# Designing an antibody against a cyanobacterial thioredoxin-like protein

A glutamate stands on the target's last helix, offering a negative charge between greasy leucines. The target is a thioredoxin-like fold domain-containing protein from Cyanophyceae, and the binder is an antibody Fv with heavy (HC) and light (LC) chains. All structures and binding effects here come from computation rather than measurement.

Target sequence: MDTLNIEIIGLNTESRRLLENNVCTAVAKLGVPAKVNCNSDLGEINRRRLRCTPALIVNGQIICQGKILASKQIQSLLLESIG

Starting binder: VH: EVQLVQSGPELKKPGASVKVSCKASGYTFTNSVINWVRQAPGQGLEWMGWILIASGKLTYADDFKGRFVFSLDTSVSTAYLQISSLKAEDTAVYYCERRPRSSNWGQGTLVTVSS VL: DIQVTQSPSSLSASVGDRVTITCITSTDVLTMLNWYQQKPGKVPKLLISGASNLQPGVPSRFSGSGSGTDFTLTISSLQPEDVATYYCLQSWSLLSTFGQGTKVEIK

Folding the sequences together gives this model.
Amino acid sequence: MDTLNIEIIGLNTESRRLLENNVCTAVAKLGVPAKVNCNSDLGEINRRRLRCTPALIVNGQIICQGKILASKQIQSLLLESIG
Amino acid sequence: EVQLVQSGPELKKPGASVKVSCKASGYTFTNSVINWVRQAPGQGLEWMGWILIASGKLTYADDFKGRFVFSLDTSVSTAYLQISSLKAEDTAVYYCERRPRSSNWGQGTLVTVSS
Amino acid sequence: DIQVTQSPSSLSASVGDRVTITCITSTDVLTMLNWYQQKPGKVPKLLISGASNLQPGVPSRFSGSGSGTDFTLTISSLQPEDVATYYCLQSWSLLSTFGQGTKVEIK
């Protein structure tokens, strides 16, 4: 199976950390190979033209911006990114 | 070309079991999710559940917990649906579907349960 | 479980008519709603993913719109080959749900 490339972009706030935890939980519950990277670089926010943070990016696609999704919702979104 | 080829129609008596196969080709089988969908004669589509091939993680819709079992044989790129203790109301066409990037459907397997 | 209600259950329209089918979900599903077409005697076919993304090979007279709880499939000019039952599916939760279907016929 191809490894999911997951990026979480935003300043190191409580919101970003909660999203990180929910993403890691989702990956663990699905049992999929994933690389999770967190990035606070303001250059990345501008370069990717993000309108809200924290942003969740899977395999280069912006999945969500400015929302802290629960682990179950993230599982559904990750399933949509397989393949 | 991606294909999902299902096993042929089955005629069963109540109380028997059936195992429907769904053989995948044209893509990396372990990089996919398989949905199972039921359609009783003249009725709409019912989502039965999914199985994530790489991990074997699966979920059943509430109405399909119990007698319905999803399984895999990754050595032959095949997903299975087993139905035990067959009832007349299990008479339906059963589809497998590759989710979600390129929705590919199997041709369906008619299971008829008749006294 | 997220309930999905399609309307109408059936409709009859003339060739060239604009046809609108709606799906309403019991909770916010963002844009995680797909539309399928099933012609008589055939297997279902995905038309639209993610509420509005037209699949390759699907005629441009089909379009999808909506987000949250209210979703619409539109056929801008109904053709004879569009006779089918149409289904929406929410995929927001791990327990996906089909709408009950909308049967489209030509008058």

Numbering runs sequentially along each chain, not by an antibody scheme. Residues marked HC or LC are the binder's. At the start, HC Arg99 forms a salt bridge with that glutamate, target Glu80, while HC Trp50 and HC Leu52 pack against target Leu79. Each trial is compared with the baseline, the best design so far.

## Trial 1

Problem: In what direction, if any, would LC methionine 32 to asparagine with LC leucine 94 to tyrosine move predicted binding?

Solution: Sharply downward. In the baseline, LC Met32 in CDR-L1 packs against target Leu77 and Glu80. LC Leu94 in CDR-L3 lies against target Gln75 and Ser76, hydrogen-bonding the latter through its backbone. The variant has no reliable pose, so neither edit can be singled out.

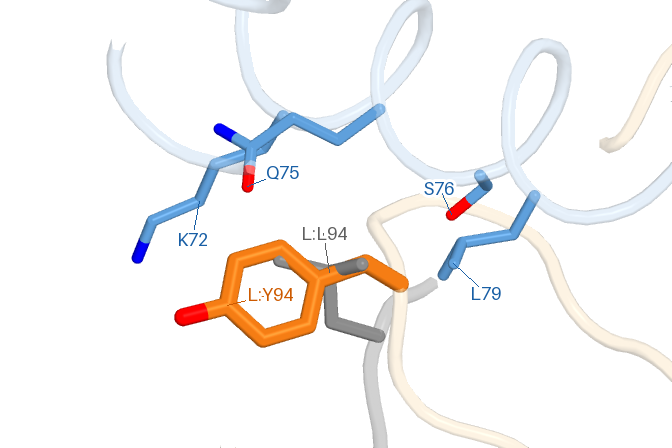
LC leucine 94 to tyrosine near target Lys72, Gln75, Ser76 and Leu79, with the old side chain gray, the new one orange and target residues blue. Each close-up shows one of several predicted models, with close polar atoms joined by dashes; some don't hold up in repeat predictions, and the text doesn't count them.

## Trial 2

Problem: Should LC methionine 32 to valine be considered a gain-of-binding variant?

Solution: No, predicted binding is about neutral, and the baseline stands. The shorter valine leaves target Glu80 and only grazes Leu77. LC Trp92 loses its backbone hydrogen bond to target Ser76, while HC Asn31 gains one to the backbone of target Asp2. Methionine's reach seems dispensable.

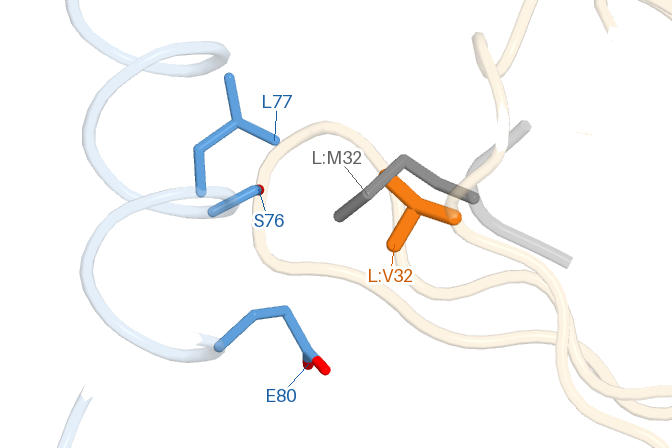
LC methionine 32 to valine beside target Ser76, Leu77 and Glu80.

## Trial 3

Problem: Is the variant with HC proline 100 to serine and HC arginine 101 to lysine a poorer binder than the baseline?

Solution: No, it is a better predicted binder, and both CDR-H3 edits carry forward. Proline's packing on target Glu80 gives way to serine's faint touch on Ile82. Arginine packed and hydrogen-bonded at target Gly83, whereas lysine holds no lasting contact. These losses do not explain the gain, but HC Arg99 now packs against target Leu79, perhaps because the loop is freer without proline.

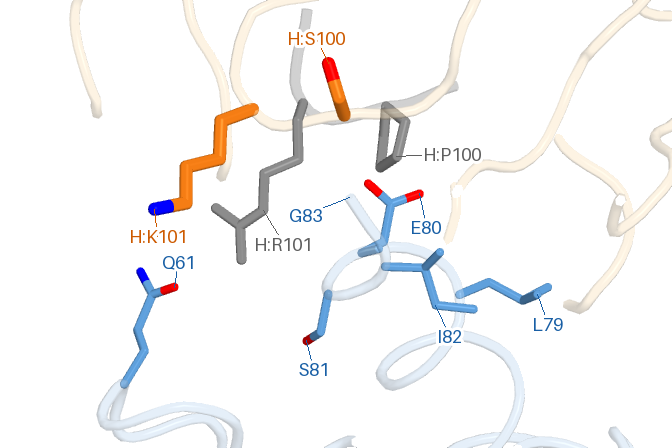
HC proline 100 to serine and arginine 101 to lysine near target Leu79 through Gly83.

## Trial 4

Problem: Is binding preserved with HC asparagine 31 to tyrosine and HC leucine 52 to proline?

Solution: No, predicted binding is greatly reduced, and no dependable pose emerges. HC Asn31 in CDR-H1 hydrogen-bonded target Asp2, and HC Leu52 in CDR-H2 covered target Leu30 and Val32. Tyrosine may be too large for the polar contact, or proline may distort its loop.

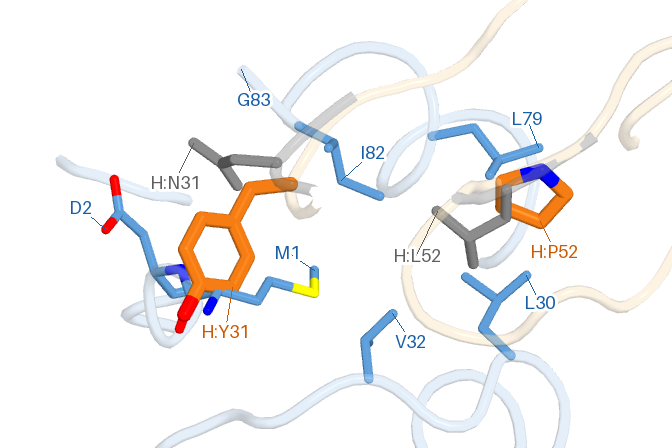
HC asparagine 31 to tyrosine and leucine 52 to proline, overlaid on the earlier pose near target Asp2, Leu30 and Val32.

## Trial 5

Problem: Up, down, or flat: predicted binding after LC serine 91 to tyrosine and LC leucine 94 to lysine?

Solution: Far down. LC Ser91 made a backbone hydrogen bond to target Ser76, and LC Leu94 packed against Gln75 and Ser76. Added bulk or charge could disturb this close approach to the helix, but without a trustworthy pose the cause stays open.

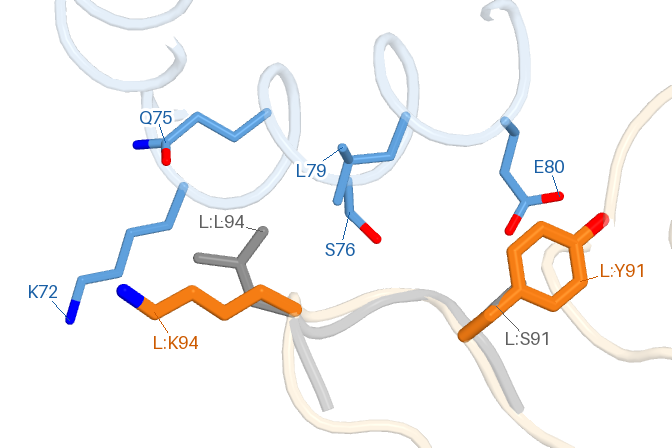
LC serine 91 to tyrosine and leucine 94 to lysine, overlaid on the earlier pose near target Lys72, Gln75, Ser76 and Glu80.

## Trial 6

Problem: Does LC leucine 94 to phenylalanine render the binder less effective?

Solution: Yes, it is predicted to be less effective. The ring keeps target Gln75 but trades Ser76 for Lys72. A new salt bridge between LC Asp28 and target Lys67 does not compensate. Both side chains are hydrophobic, so leucine's advantage probably lies in size and shape.

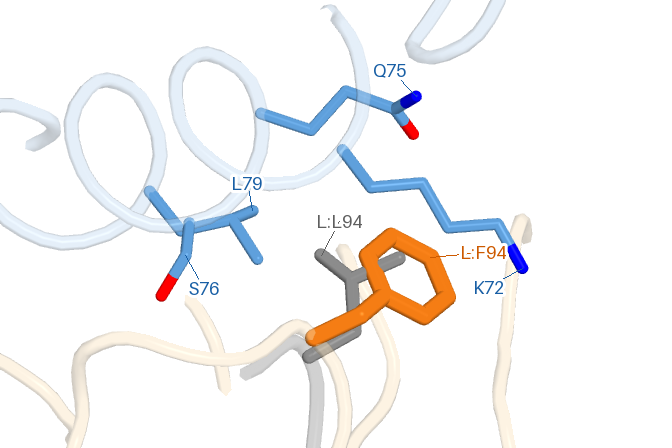
LC leucine 94 to phenylalanine beside target Lys72, Gln75, Ser76 and Leu79.

## Trial 7

Problem: Which way, if any, would HC serine 32 to arginine move predicted binding?

Solution: Steeply downward. This CDR-H1 serine only brushed target Ile82, and arginine merely skims Asp2, Ile82 and Gly83. HC Asn31 shifts its hydrogen bond to the backbone of target Asp2, HC Ala54 leaves target Met1, and HC Ser100 gains packing on target Gly83. The long side chain appears to unsettle its neighbors without finding a firm partner.

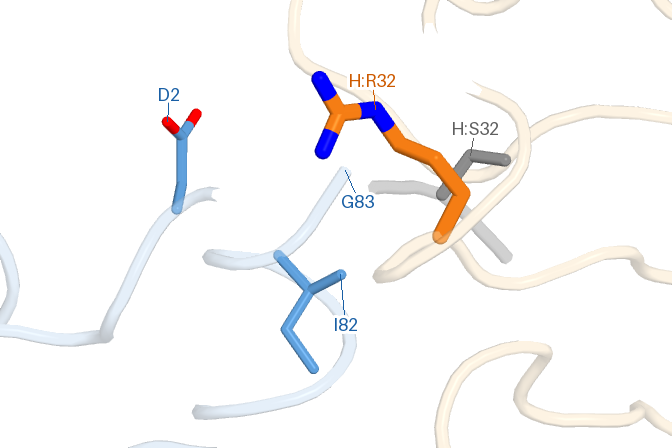
HC serine 32 to arginine near target Asp2, Ile82 and Gly83.

## Trial 8

Problem: Should LC leucine 94 to aspartate count as a gain-of-binding variant?

Solution: No, it loses much of its predicted binding. Leucine's packing dwindles to glancing contact with target Lys72, Gln75 and Ser76. HC Val33 also leaves target Ile82, and HC Arg99 leaves target Leu79. Even with a target lysine nearby, a short charged group seems a poor substitute for a fitted nonpolar one.

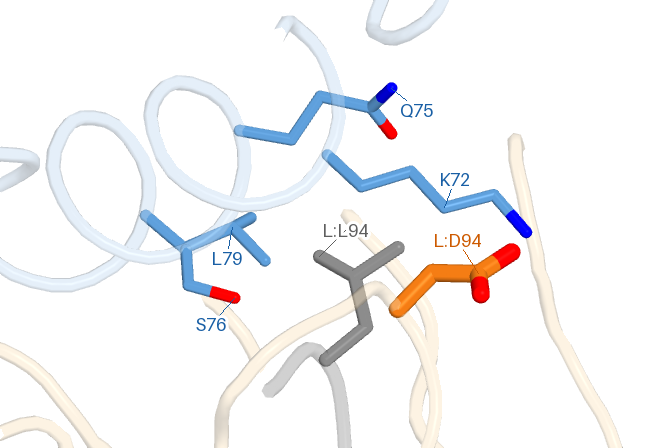
LC leucine 94 to aspartate beside target Lys72, Gln75, Ser76 and Leu79.

## Trial 9

Problem: Is the variant with HC leucine 52 to aspartate and HC alanine 54 to methionine a poorer binder?

Solution: Yes, far poorer in prediction, with no credible pose. The leucine covered target Leu30 and Val32, and the alanine met target Met1. Burying a charge against that greasy patch would be costly. Losing the leucine could explain both this and trial 4, although neither isolates it.

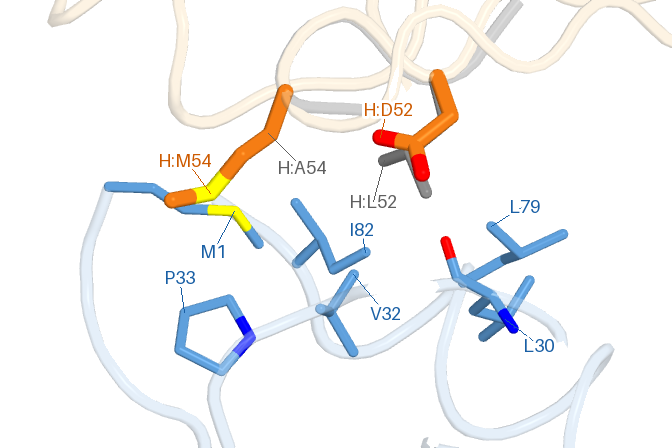
HC leucine 52 to aspartate and alanine 54 to methionine, overlaid on the earlier pose near target Met1, Leu30, Val32 and Pro33.

## Trial 10

Problem: Is binding preserved with HC arginine 99 to leucine, LC methionine 32 to tryptophan, LC serine 91 to lysine and LC leucine 94 to alanine?

Solution: No, predicted binding falls steeply. HC Leu99 packs against target Leu79 and Glu80 but cannot form the salt bridge, which passes to LC Lys91. LC Trp32 additionally reaches target Ile63, while LC Ala94 gives up side-chain packing and makes a backbone hydrogen bond to target Ser76. The new contacts apparently cannot offset the losses, though no single edit can be blamed.

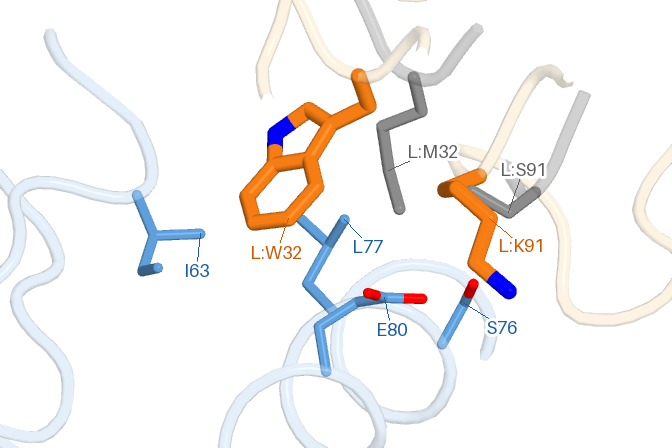
LC methionine 32 to tryptophan and serine 91 to lysine near target Ile63, Ser76, Leu77 and Glu80.

## Trial 11

Problem: Up, down, or flat: predicted binding after HC serine 55 to glycine and LC leucine 30 to aspartate?

Solution: Essentially flat, so neither edit is kept. In CDR-H2, glycine gives up serine's hydrogen bond to the backbone of target Leu30 and its packing on Gly31. In CDR-L1, aspartate turns a light touch on target Lys67 into a salt bridge. The effects may cancel, or both may be small.

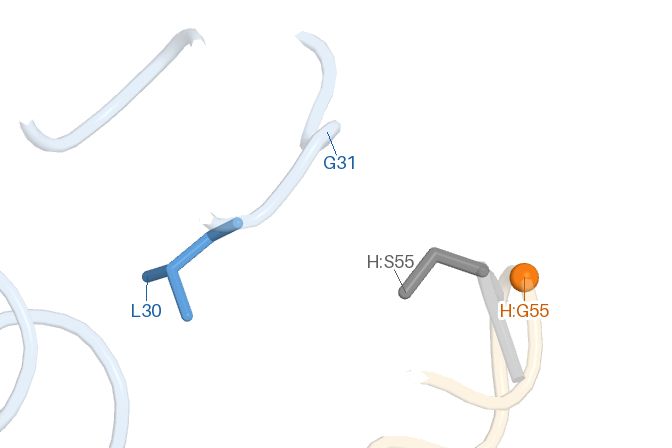
HC serine 55 to glycine beside target Leu30 and Gly31.

## Trial 12

Problem: Does HC serine 32 to glycine make the binder less effective?

Solution: Yes, much less effective in prediction, and its pose is uncertain. Serine's marginal contact with target Ile82 cannot explain this. Since both arginine and glycine fare badly, serine may help hold CDR-H1 in shape.

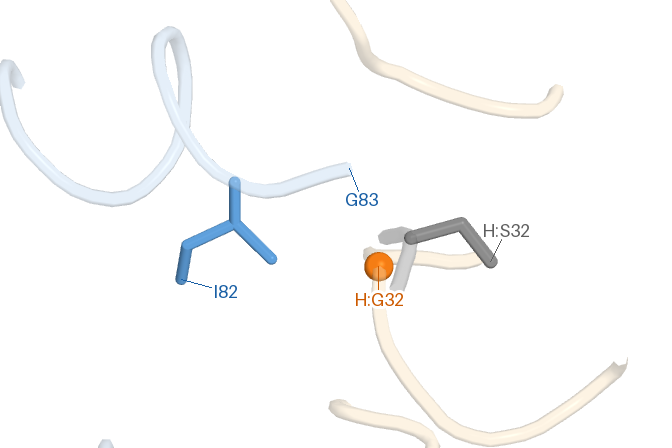
HC serine 32 to glycine near target Ile82 and Gly83.

## Trial 13

Problem: In what direction, if any, would HC alanine 54 to tyrosine move predicted binding?

Solution: Upward, and the edit joins the baseline. Alanine reached only target Met1, whereas tyrosine also packs against Val32 and Pro33. The broad ring probably helps by covering nonpolar surface that a methyl group leaves exposed.

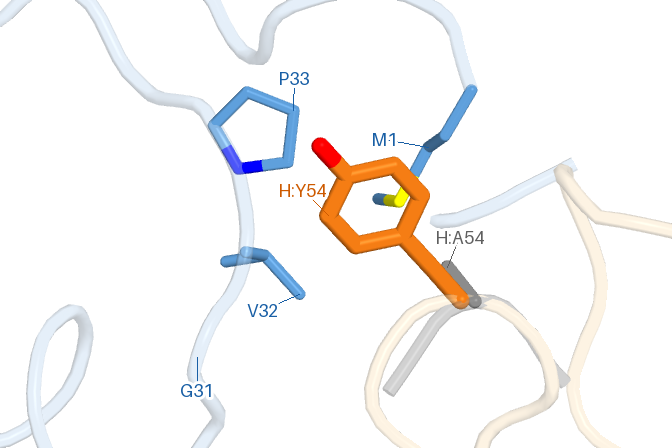
HC alanine 54 to tyrosine beside target Met1, Gly31, Val32 and Pro33.

## Trial 14

Problem: Do HC serine 55 to threonine, HC serine 100 to glycine, LC tryptophan 92 to methionine and LC serine 93 to tyrosine make a gain-of-binding variant?

Solution: Yes, it gains predicted binding, and all four edits carry forward. LC Tyr93 keeps the backbone hydrogen bond to target Ser76 and adds packing and a hydrogen bond with Gln73. LC Met92 stays on target Gln73 but loses its bond to Ser76. HC Thr55 retains target Gly31 without the bond to Leu30.

HC Gly100 grazes the helix end, and HC Lys101 gains a backbone-to-backbone hydrogen bond with target Glu80. HC Leu52 gains packing on target Leu79 as HC Arg99 loses it, and HC Tyr54 leaves target Val32. The added hydrogen bonds plausibly help, but the credit belongs to the set.

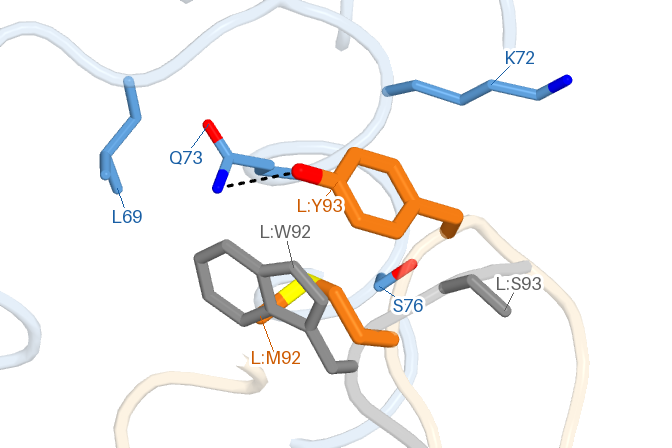
LC tryptophan 92 to methionine and serine 93 to tyrosine near target Leu69, Lys72, Gln73 and Ser76.

## Trial 15

Problem: Is the variant with HC arginine 99 to asparagine, HC lysine 101 to histidine, LC methionine 32 to lysine and LC methionine 92 to asparagine a poorer binder?

Solution: Yes, a far poorer predicted binder. HC Asn99 loses the salt bridge to target Glu80, HC His101 loses backbone hydrogen bonds to target Glu80 and Ile82, and LC Asn92 scarcely reaches target Gln73. LC Lys32 pairs with target Glu80 and LC Ser91 hydrogen-bonds it. As in trial 10, moving the salt bridge to the LC accompanies a large loss, though other edits cloud the cause.

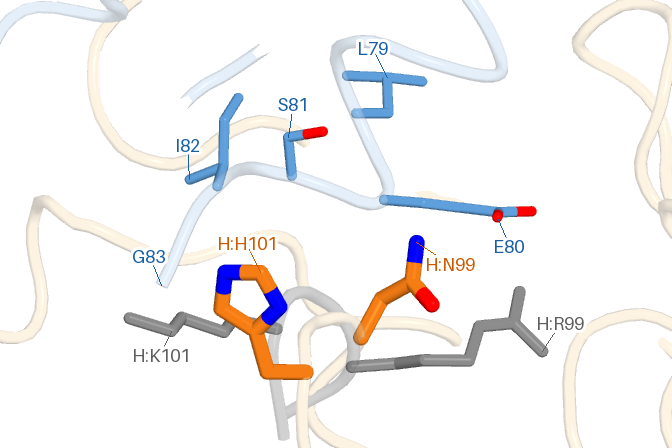
HC arginine 99 to asparagine and lysine 101 to histidine near target Leu79 through Gly83.

## What this target wants

The best design comes from trial 14. It has a confidently modelled interface and is predicted to bind far better than the start, carrying HC Tyr54, Thr55, Gly100 and Lys101 with LC Met92 and Tyr93.

Final binder: VH: EVQLVQSGPELKKPGASVKVSCKASGYTFTNSVINWVRQAPGQGLEWMGWILIYTGKLTYADDFKGRFVFSLDTSVSTAYLQISSLKAEDTAVYYCERRGKSSNWGQGTLVTVSS VL: DIQVTQSPSSLSASVGDRVTITCITSTDVLTMLNWYQQKPGKVPKLLISGASNLQPGVPSRFSGSGSGTDFTLTISSLQPEDVATYYCLQSMYLLSTFGQGTKVEIK

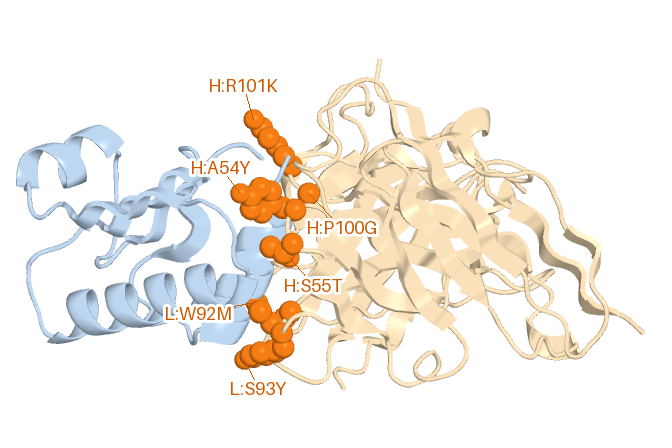
The final complex, with the target pale blue, the binder pale orange and side chains that differ from the start as orange spheres.

The predictions favor nonpolar cover for target Leu79 and Val32 from HC Trp50 and Leu52, and an aromatic ring at HC 54 over target Met1 and Pro33. Along the helix, they favor leucine at LC 94 and backbone hydrogen bonds from CDR-L3 to target Ser76. On evidence from combined edits, they also favor HC Arg99 paired with target Glu80, HC Asn31 at target Asp2, LC Tyr93 at target Gln73, and a CDR-H3 backbone that bonds to the target's tail.

LC 32 tolerates the smaller valine. The predictions disfavor phenylalanine or aspartate at LC 94, arginine or glycine in place of HC Ser32 and, less certainly, proline or aspartate at HC 52. No variant with a new salt bridge improves on its baseline, so close fit appears to matter more here than added charge.